# Designing a nanobody against a bacterial TusA-related sulfurtransferase

Target, a TusA-related sulfurtransferase: MTEILDERGLSCPQPVLDTLKTLPSVQGGKLSVLVDTEAARENVARAAESKGWQLASVDEKDGDYTLHLVKKS

Starting nanobody (VHH): EVQLVESGGGVVQPGRSLRLSCAASGFTLSEYFNHWVRQAPGKGLEWIGNIRRRGTTDYNPSLKSLVTISRDDSTNTLYLQMNSLRAEDTAIYYCARGEPRRASFEGLHYWGKGTLVTVSS

The predicted pose of the binder on its target:
């Protein structure tokens, strides 16, 4: 199963806080985070990187962003 | 009370198609991630796929070409379309409600009782 966290419609800092809370419990080392602002896209990616995760890619559609995060090493 | 009731199972011949239904009550399907999961005899649970709140679907890559998940919001019903059925698709099929904002196996707290599909000639 691919794990997904949907943070669209939430105001800062909630997407970052929810991502940081979720990362330790992710099984399989992959998480897709959905956000709908450029600020959340940048801030979620930066926060995940600070916790040993890497932004592998970003899909963009109709103003929504899907951040594909992978756990480093 | 949250309830999920699967239906549409039965005995089908190999190569045929089958559509399963999951009637939901006590909650609105479009407010949650909702999933189909199956368990073949003597095996563990196998995730088939999910549908997101806005209707986008995600599938187990090994099953993606054989299955389609859909949702009818007017009847609050989740569907699983299965094509080209094989003997290995014999299983109990469950629908399960996920969380509003997270798709994870650990978040599947509400399950139906399942419907049995037997693929046999």
């Amino acid at each position: 199963m691919t794990e997904i966290l949907d943070e669209r419609g939430l105001s800062c800092p909630q997407p970052v806080l929810d991502t940081l809370k979720t990362l330790p419990s992710v099984q399989g080392g992959k998480l897709s985070v959905l956000v709908d602002t450029e600020a959340a896209r940048e801030n979620v990616a930066r926060a995940a990187e600070s916790k040993g995760w890497q932004l592998a890619s970003v899909d963009e559609k109709d103003g929504d962003y899907t951040l594909h995060l992978v756990k480093k090493s | 009370e949250v309830q999920l009731v699967e239906s549409g199972g039965g005995v089908v011949q190999p190569g045929r198609s089958l559509r399963l239904s999951c009637a939901a009550s006590g909650f609105t399907l479009s407010e949650y991630f909702n999933h189909w999961v199956r368990q073949a005899p003597g095996k563990g649970l196998e995730w088939i796929g999910n549908i997101r709140r806005r209707g986008t679907t995600d599938y187990n890559p090994s099953l993606k070409s054989l299955v389609t998940i859909s949702r009818d919001d007017s009847t609050n019903t989740l569907y699983l379309q299965m094509n080209s059925l094989r003997a290995e698709d014999t299983a109990i099929y469950y629908c399960a409600r996920g969380e509003p904002r997270r798709a994870s196996f650990e978040g599947l707290h509400y399950w139906g009782k399942g419907t049995l599909v037997t693929v046999s000639s």

The site centered on the target's strand from Ile4 to Asp6, flanked by loop residues Met1, Glu3, Arg8 and Leu10. Nearby lay Thr22 and Ser25 on a helix, and Leu34, Asp64 and Thr66 on other strands. The nanobody's CDR3 paired backbone to backbone with target Ile4 and Asp6, while its CDR2 reached Asp6, Arg8 and Asp64.

All structures and binding effects described here were computed, not measured. Numbering is sequential along each chain and follows no antibody scheme. Each design was built on and compared with the best one so far, called the baseline.

## 1. Ala103 to Arg

Editing Ala103 to Arg in CDR3 sharply decreased predicted affinity. The alanine had rested against target Ile4 and shared a backbone hydrogen bond with it. No reliable complex emerged, possibly because a long, charged side chain disturbed this close pairing.

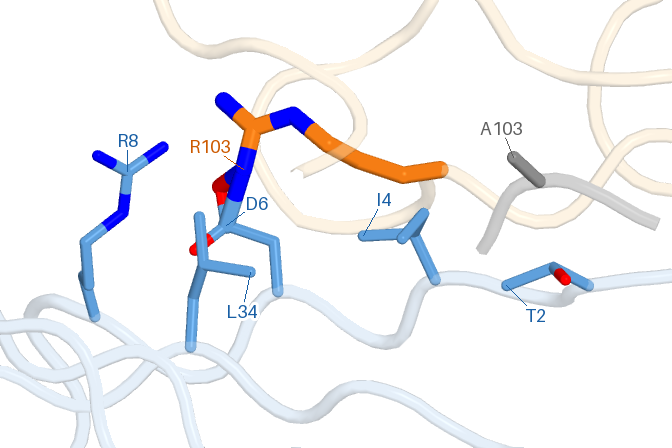
Ala103 to Arg, with the old side chain gray, the new one orange, and target Thr2, Ile4, Asp6, Arg8 and Leu34 blue. Here and below, any dashes link polar atoms that lie close in one sampled model; the text follows the consensus of the predictions, so the two can differ.

## 2. Arg101 to Ala

The CDR3 edit Arg101 to Ala was strongly disfavored by the calculation. Besides pairing through its backbone with target Asp6, the arginine had hydrogen-bonded to the backbones of Asp6 and Arg8 and lain against Leu10. Alanine cannot form side-chain hydrogen bonds, which may be why the binder could not be placed with confidence.

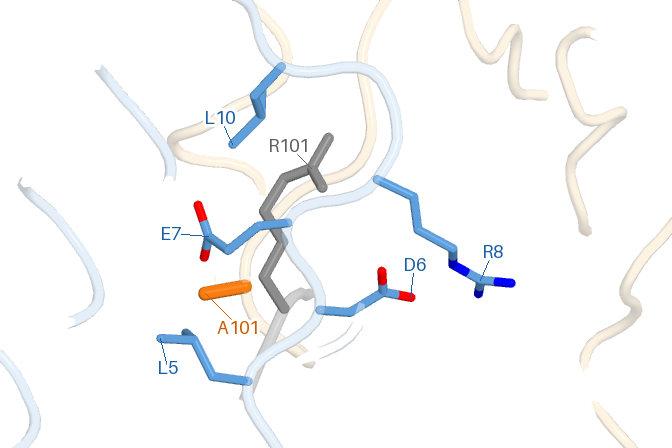
Arg101 to Ala beside target Asp6, Arg8 and Leu10.

## 3. Leu108 to Ile

With Leu108 to Ile in CDR3, predicted affinity was essentially unchanged. Leucine had only grazed target Met1, and isoleucine made no lasting contact. Binder Asp58 settled against target Ile4, while binder His35 and Arg101 lost packing against Met1 and Asp6, respectively. The starting design remained the baseline.

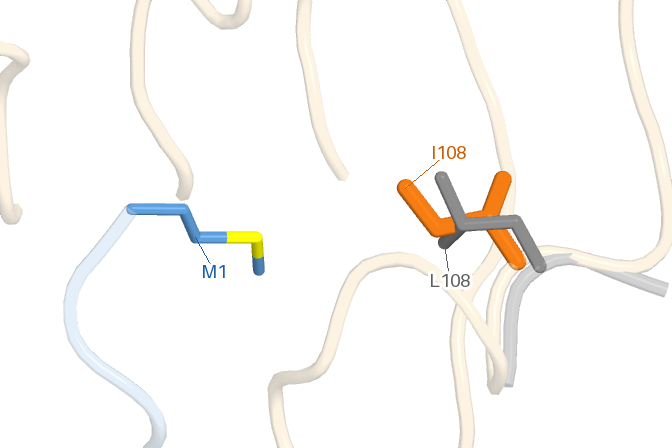
Leu108 to Ile near target Met1.

## 4. Arg53 to Leu

Predicted affinity decreased steeply with Arg53 to Leu in CDR2. The arginine had formed a salt bridge with target Asp6, which a hydrocarbon side chain cannot supply. That loss may have contributed, although the new complex was too uncertain to interpret.

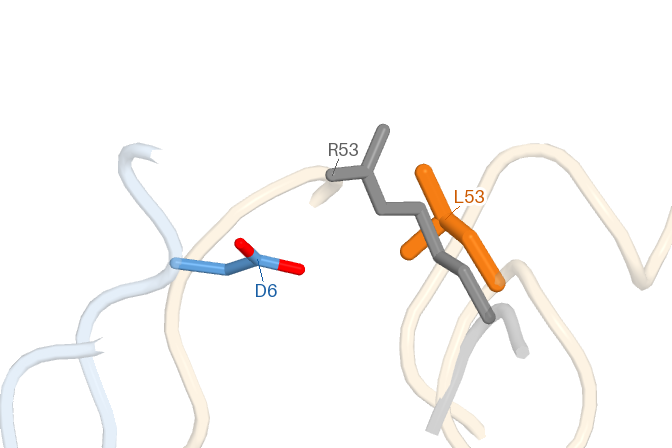
Arg53 to Leu beside target Asp6.

## 5. Arg54 to Tyr, Asp58 to Phe, Glu106 to Pro

Together, Arg54 to Tyr and Asp58 to Phe in CDR2 and Glu106 to Pro in CDR3 greatly decreased predicted affinity. Arg54 had lain against target Arg8 and formed a salt bridge with Asp64. Asp58 had brushed target Ile4, and Glu106 had skimmed Ser25 and Gln27. Losing the salt bridge was one plausible cause, but the edits were not separated and no dependable structure resulted.

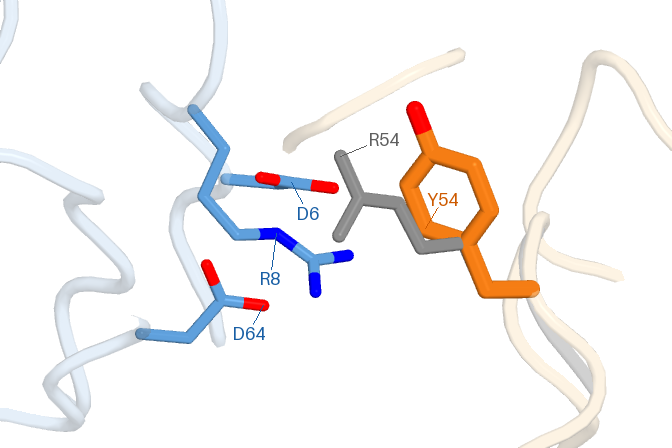
Arg54 to Tyr, overlaid on the baseline pose, with target Asp6, Arg8 and Asp64.

## 6. Asn50 to Phe, Arg54 to Gln, Arg102 to His

The calculation heavily disfavored combining Asn50 to Phe and Arg54 to Gln in CDR2 with Arg102 to His in CDR3. Asn50 had scarcely reached target Ile4, whereas Arg102 had formed a salt bridge with target Glu3, touched Thr22 and hydrogen-bonded to Ser25. The binding geometry became uncertain, perhaps because two arginines that paired with acidic residues were removed at once.

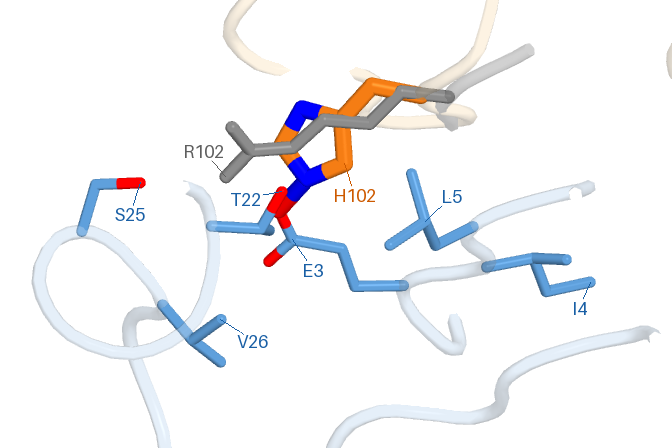
Arg102 to His among target Glu3, Thr22, Ser25 and Val26.

## 7. Glu31 to Asp, Arg52 to Leu, Asp58 to Phe

Combining Glu31 to Asp in CDR1 with Arg52 to Leu and Asp58 to Phe in CDR2 increased predicted affinity, and all three edits entered the baseline. Position 31 made no stable contact before or after. Arg52 had only skirted target Ile4 and Leu34, while Leu52 sat against Asp6. Phe58 covered target Ile4, Leu34 and Thr66, and binder Thr56 gained a hydrogen bond to target Arg8.

An aromatic ring probably suited this largely nonpolar patch better than a carboxylate, though this design alone could not assign credit. The same edit had been present in design 5, where any benefit was evidently outweighed.

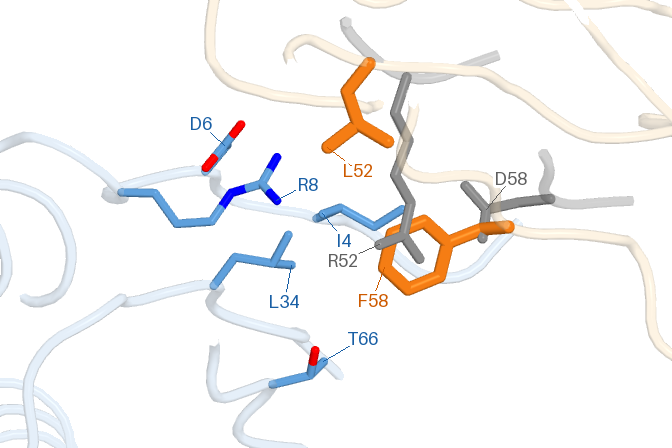
Arg52 to Leu and Asp58 to Phe with target Ile4, Asp6, Arg8, Leu34 and Thr66.

## 8. Phe105 to Met

Phe105 to Met in CDR3 was favored by the calculation and carried forward. Both side chains nestled against target Met1, so the contacts did not explain the gain. Flexible methionine may have fitted the end of the target chain more easily than a rigid ring.

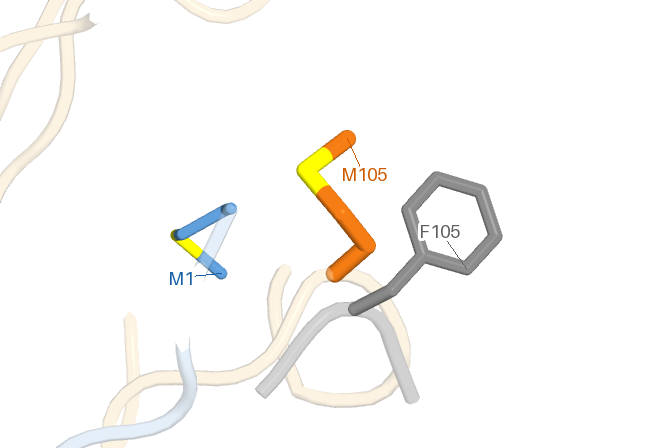
Phe105 to Met beside target Met1.

## 9. Phe33 to Gly

Editing Phe33 to Gly in CDR1 increased predicted affinity, giving a new baseline. The ring had touched target Ile4 and Asp6, whereas glycine made no persistent contact. Binder Leu52 and Arg53 also stopped packing against Asp6, while His35 came against target Met1. Removing bulk may have let the neighboring loops settle better, but the contacts offered no clear explanation.

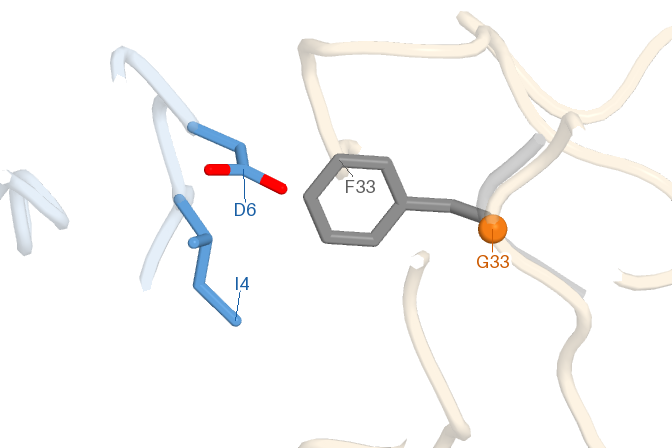
Phe33 to Gly near target Ile4 and Asp6.

## 10. Arg101 to Glu

Arg101 to Glu caused a large decrease in predicted affinity. The arginine had still been donating hydrogen bonds to the target backbone at Asp6 and Arg8. Glutamate cannot do this and might also be repelled by target Asp6 and Glu7. The variant yielded no trustworthy arrangement.

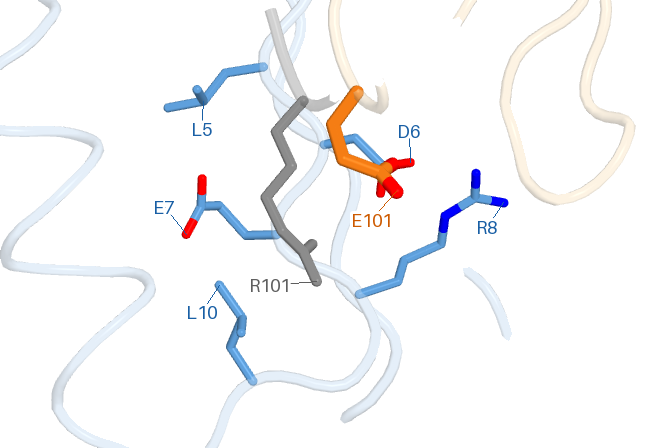
Arg101 to Glu, overlaid on the baseline pose, with target Asp6, Glu7, Arg8 and Leu10.

## 11. Arg53 to Asn

The calculation strongly disfavored Arg53 to Asn. In this baseline, Arg53 made a backbone hydrogen bond to target Arg8, but asparagine held no steady contact. Binder Arg54 left Arg8, and His35 left Met1. New contacts did not compensate: binder Phe58 reached target Asp6, and Arg101 formed salt bridges with Glu7 and Asp18. Arg53 may therefore have helped position CDR2.

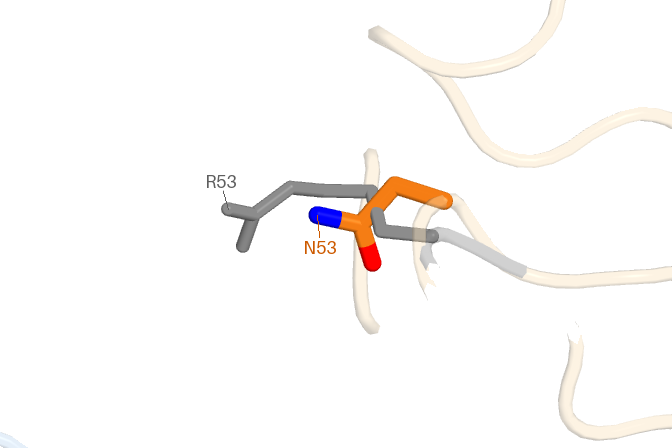
Arg53 to Asn, with the baseline binder overlaid on the new pose and no target residue close enough to draw.

## 12. Arg53 to Ser, Phe58 to Ile, Glu106 to Arg

Predicted affinity decreased greatly with Arg53 to Ser, Phe58 to Ile and Glu106 to Arg combined. Arg53 had bonded to target Arg8, Phe58 had covered the patch around Ile4, and Glu106 had hardly met Gln27. The binder's placement was unresolved. The other edits at position 53 made it a suspect, but it was not isolated here.

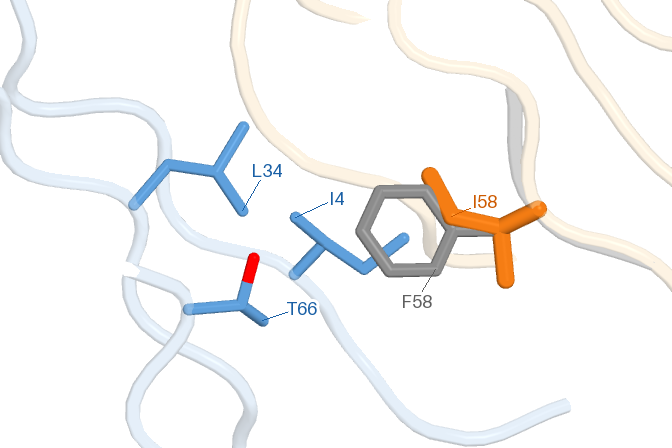
Phe58 to Ile, overlaid on the baseline pose, with target Ile4, Leu34 and Thr66.

## 13. Arg54 to Ser

Arg54 to Ser sharply decreased predicted affinity. The arginine had formed salt bridges with target Asp36 and Asp64 while lying against Arg8; serine merely brushed Asp6. Binder Arg53 and Thr56 lost their hydrogen bonds to Arg8, and His35 lost Met1, although Ser104 gained a hydrogen bond to target Glu3 and Glu106 met Gln27. The salt bridges and packing had apparently outweighed any repulsion between Arg54 and target Arg8.

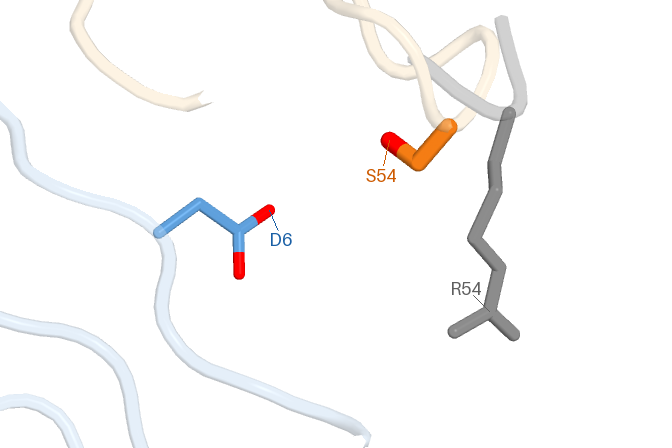
Arg54 to Ser near target Asp6, with the baseline binder overlaid on the new pose.

## 14. Ser104 to Phe

In CDR3, Ser104 to Phe was heavily disfavored by the calculation. Serine had fitted against target Glu3, beside the paired backbones. A bulky nonpolar ring may have crowded this charged spot, but no convincing complex was available to check.

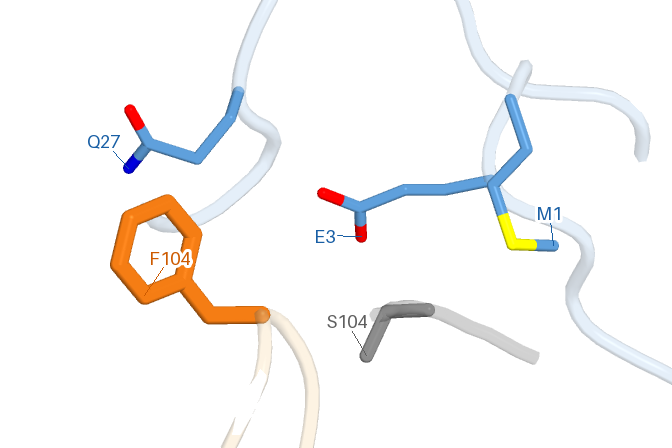
Ser104 to Phe, overlaid on the baseline pose, with target Met1, Glu3 and Gln27.

## 15. Arg101 to His

With Arg101 to His, predicted affinity decreased steeply. Histidine kept the backbone pairing with target Asp6 and the contact with Leu10, but lost the side-chain hydrogen bonds to the Asp6 and Arg8 backbones. Binder His35 and Thr56 also parted from target Met1 and Leu34, respectively. Alongside alanine and glutamate, this suggested that the position depended on arginine's reach, charge and hydrogen-bond donors.

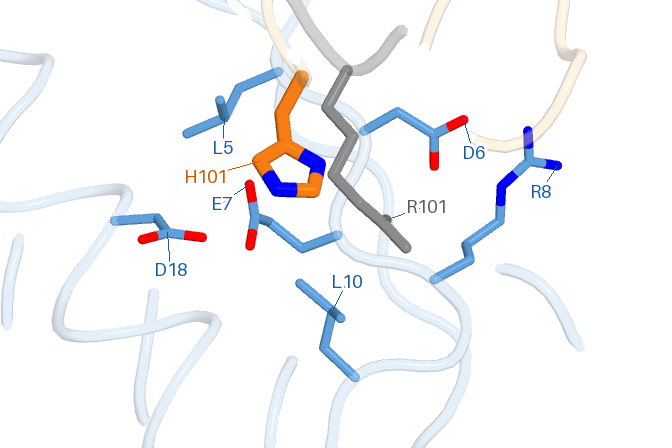
Arg101 to His with target Asp6, Glu7, Arg8, Leu10 and Asp18.

## 16. Phe58 to Asp

The edit Phe58 to Asp, restoring the starting residue, decreased predicted affinity. Aspartate touched target Ile4 but no longer Leu34 or Thr66. Elsewhere in CDR2, Arg53 lost its hydrogen bond to target Arg8, Arg54 its salt bridge with Asp64, and Thr56 its contact with Leu34. This single edit isolated a contribution from Phe58, whose ring probably also steadied the loop.

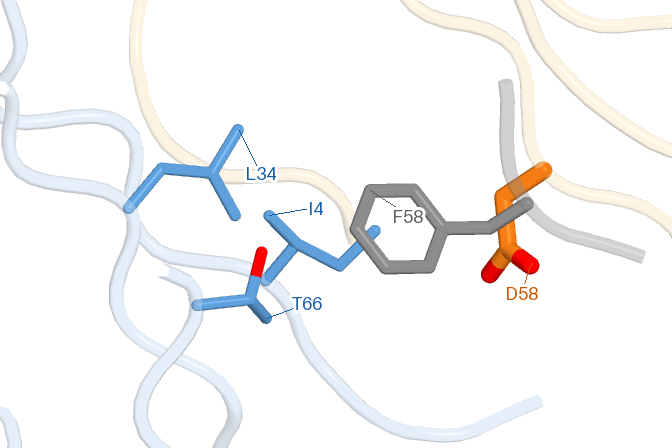
Phe58 to Asp with target Ile4, Leu34 and Thr66.

## The final design

Design 9 was the best overall, with predicted affinity far above the start and a confidently modelled interface. It carried Glu31 to Asp, Phe33 to Gly, Arg52 to Leu, Asp58 to Phe and Phe105 to Met.

Final sequence: EVQLVESGGGVVQPGRSLRLSCAASGFTLSDYGNHWVRQAPGKGLEWIGNILRRGTTFYNPSLKSLVTISRDDSTNTLYLQMNSLRAEDTAIYYCARGEPRRASMEGLHYWGKGTLVTVSS

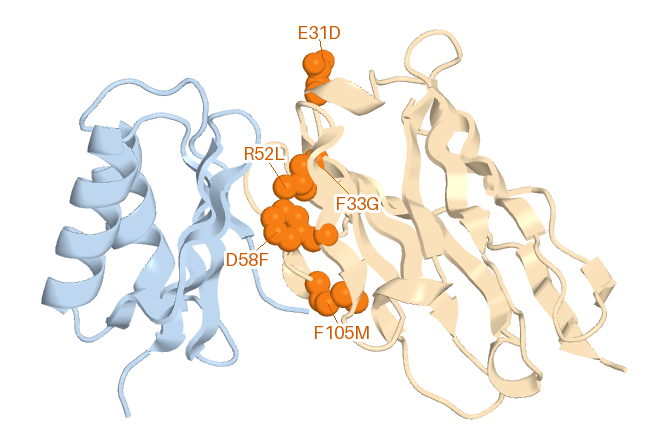
The final complex, with the target pale blue, the binder pale orange and side chains that differ from the start as orange spheres.

## What the target wants from a binder

The predictions favored a CDR3 paired with the target backbone at Ile4 and Asp6, with small residues at binder positions 103 and 104. They favored arginine at 101, bonding to the target backbone, and retained Arg102 opposite target Glu3, though it was never edited alone. Around target Met1, binder His35 and Trp47 were joined by position 105, where methionine was preferred to phenylalanine.

In CDR2, the calculation favored Arg53 near target Arg8, Arg54 reaching Asp36 and Asp64, and an aromatic Phe58 over Ile4, Leu34 and Thr66. In CDR1, it preferred glycine to phenylalanine at 33. The edits to avoid, by these predictions, were replacing binder Arg53, Arg54 or Arg101, adding bulk at 103 or 104, and returning a carboxylate to 58.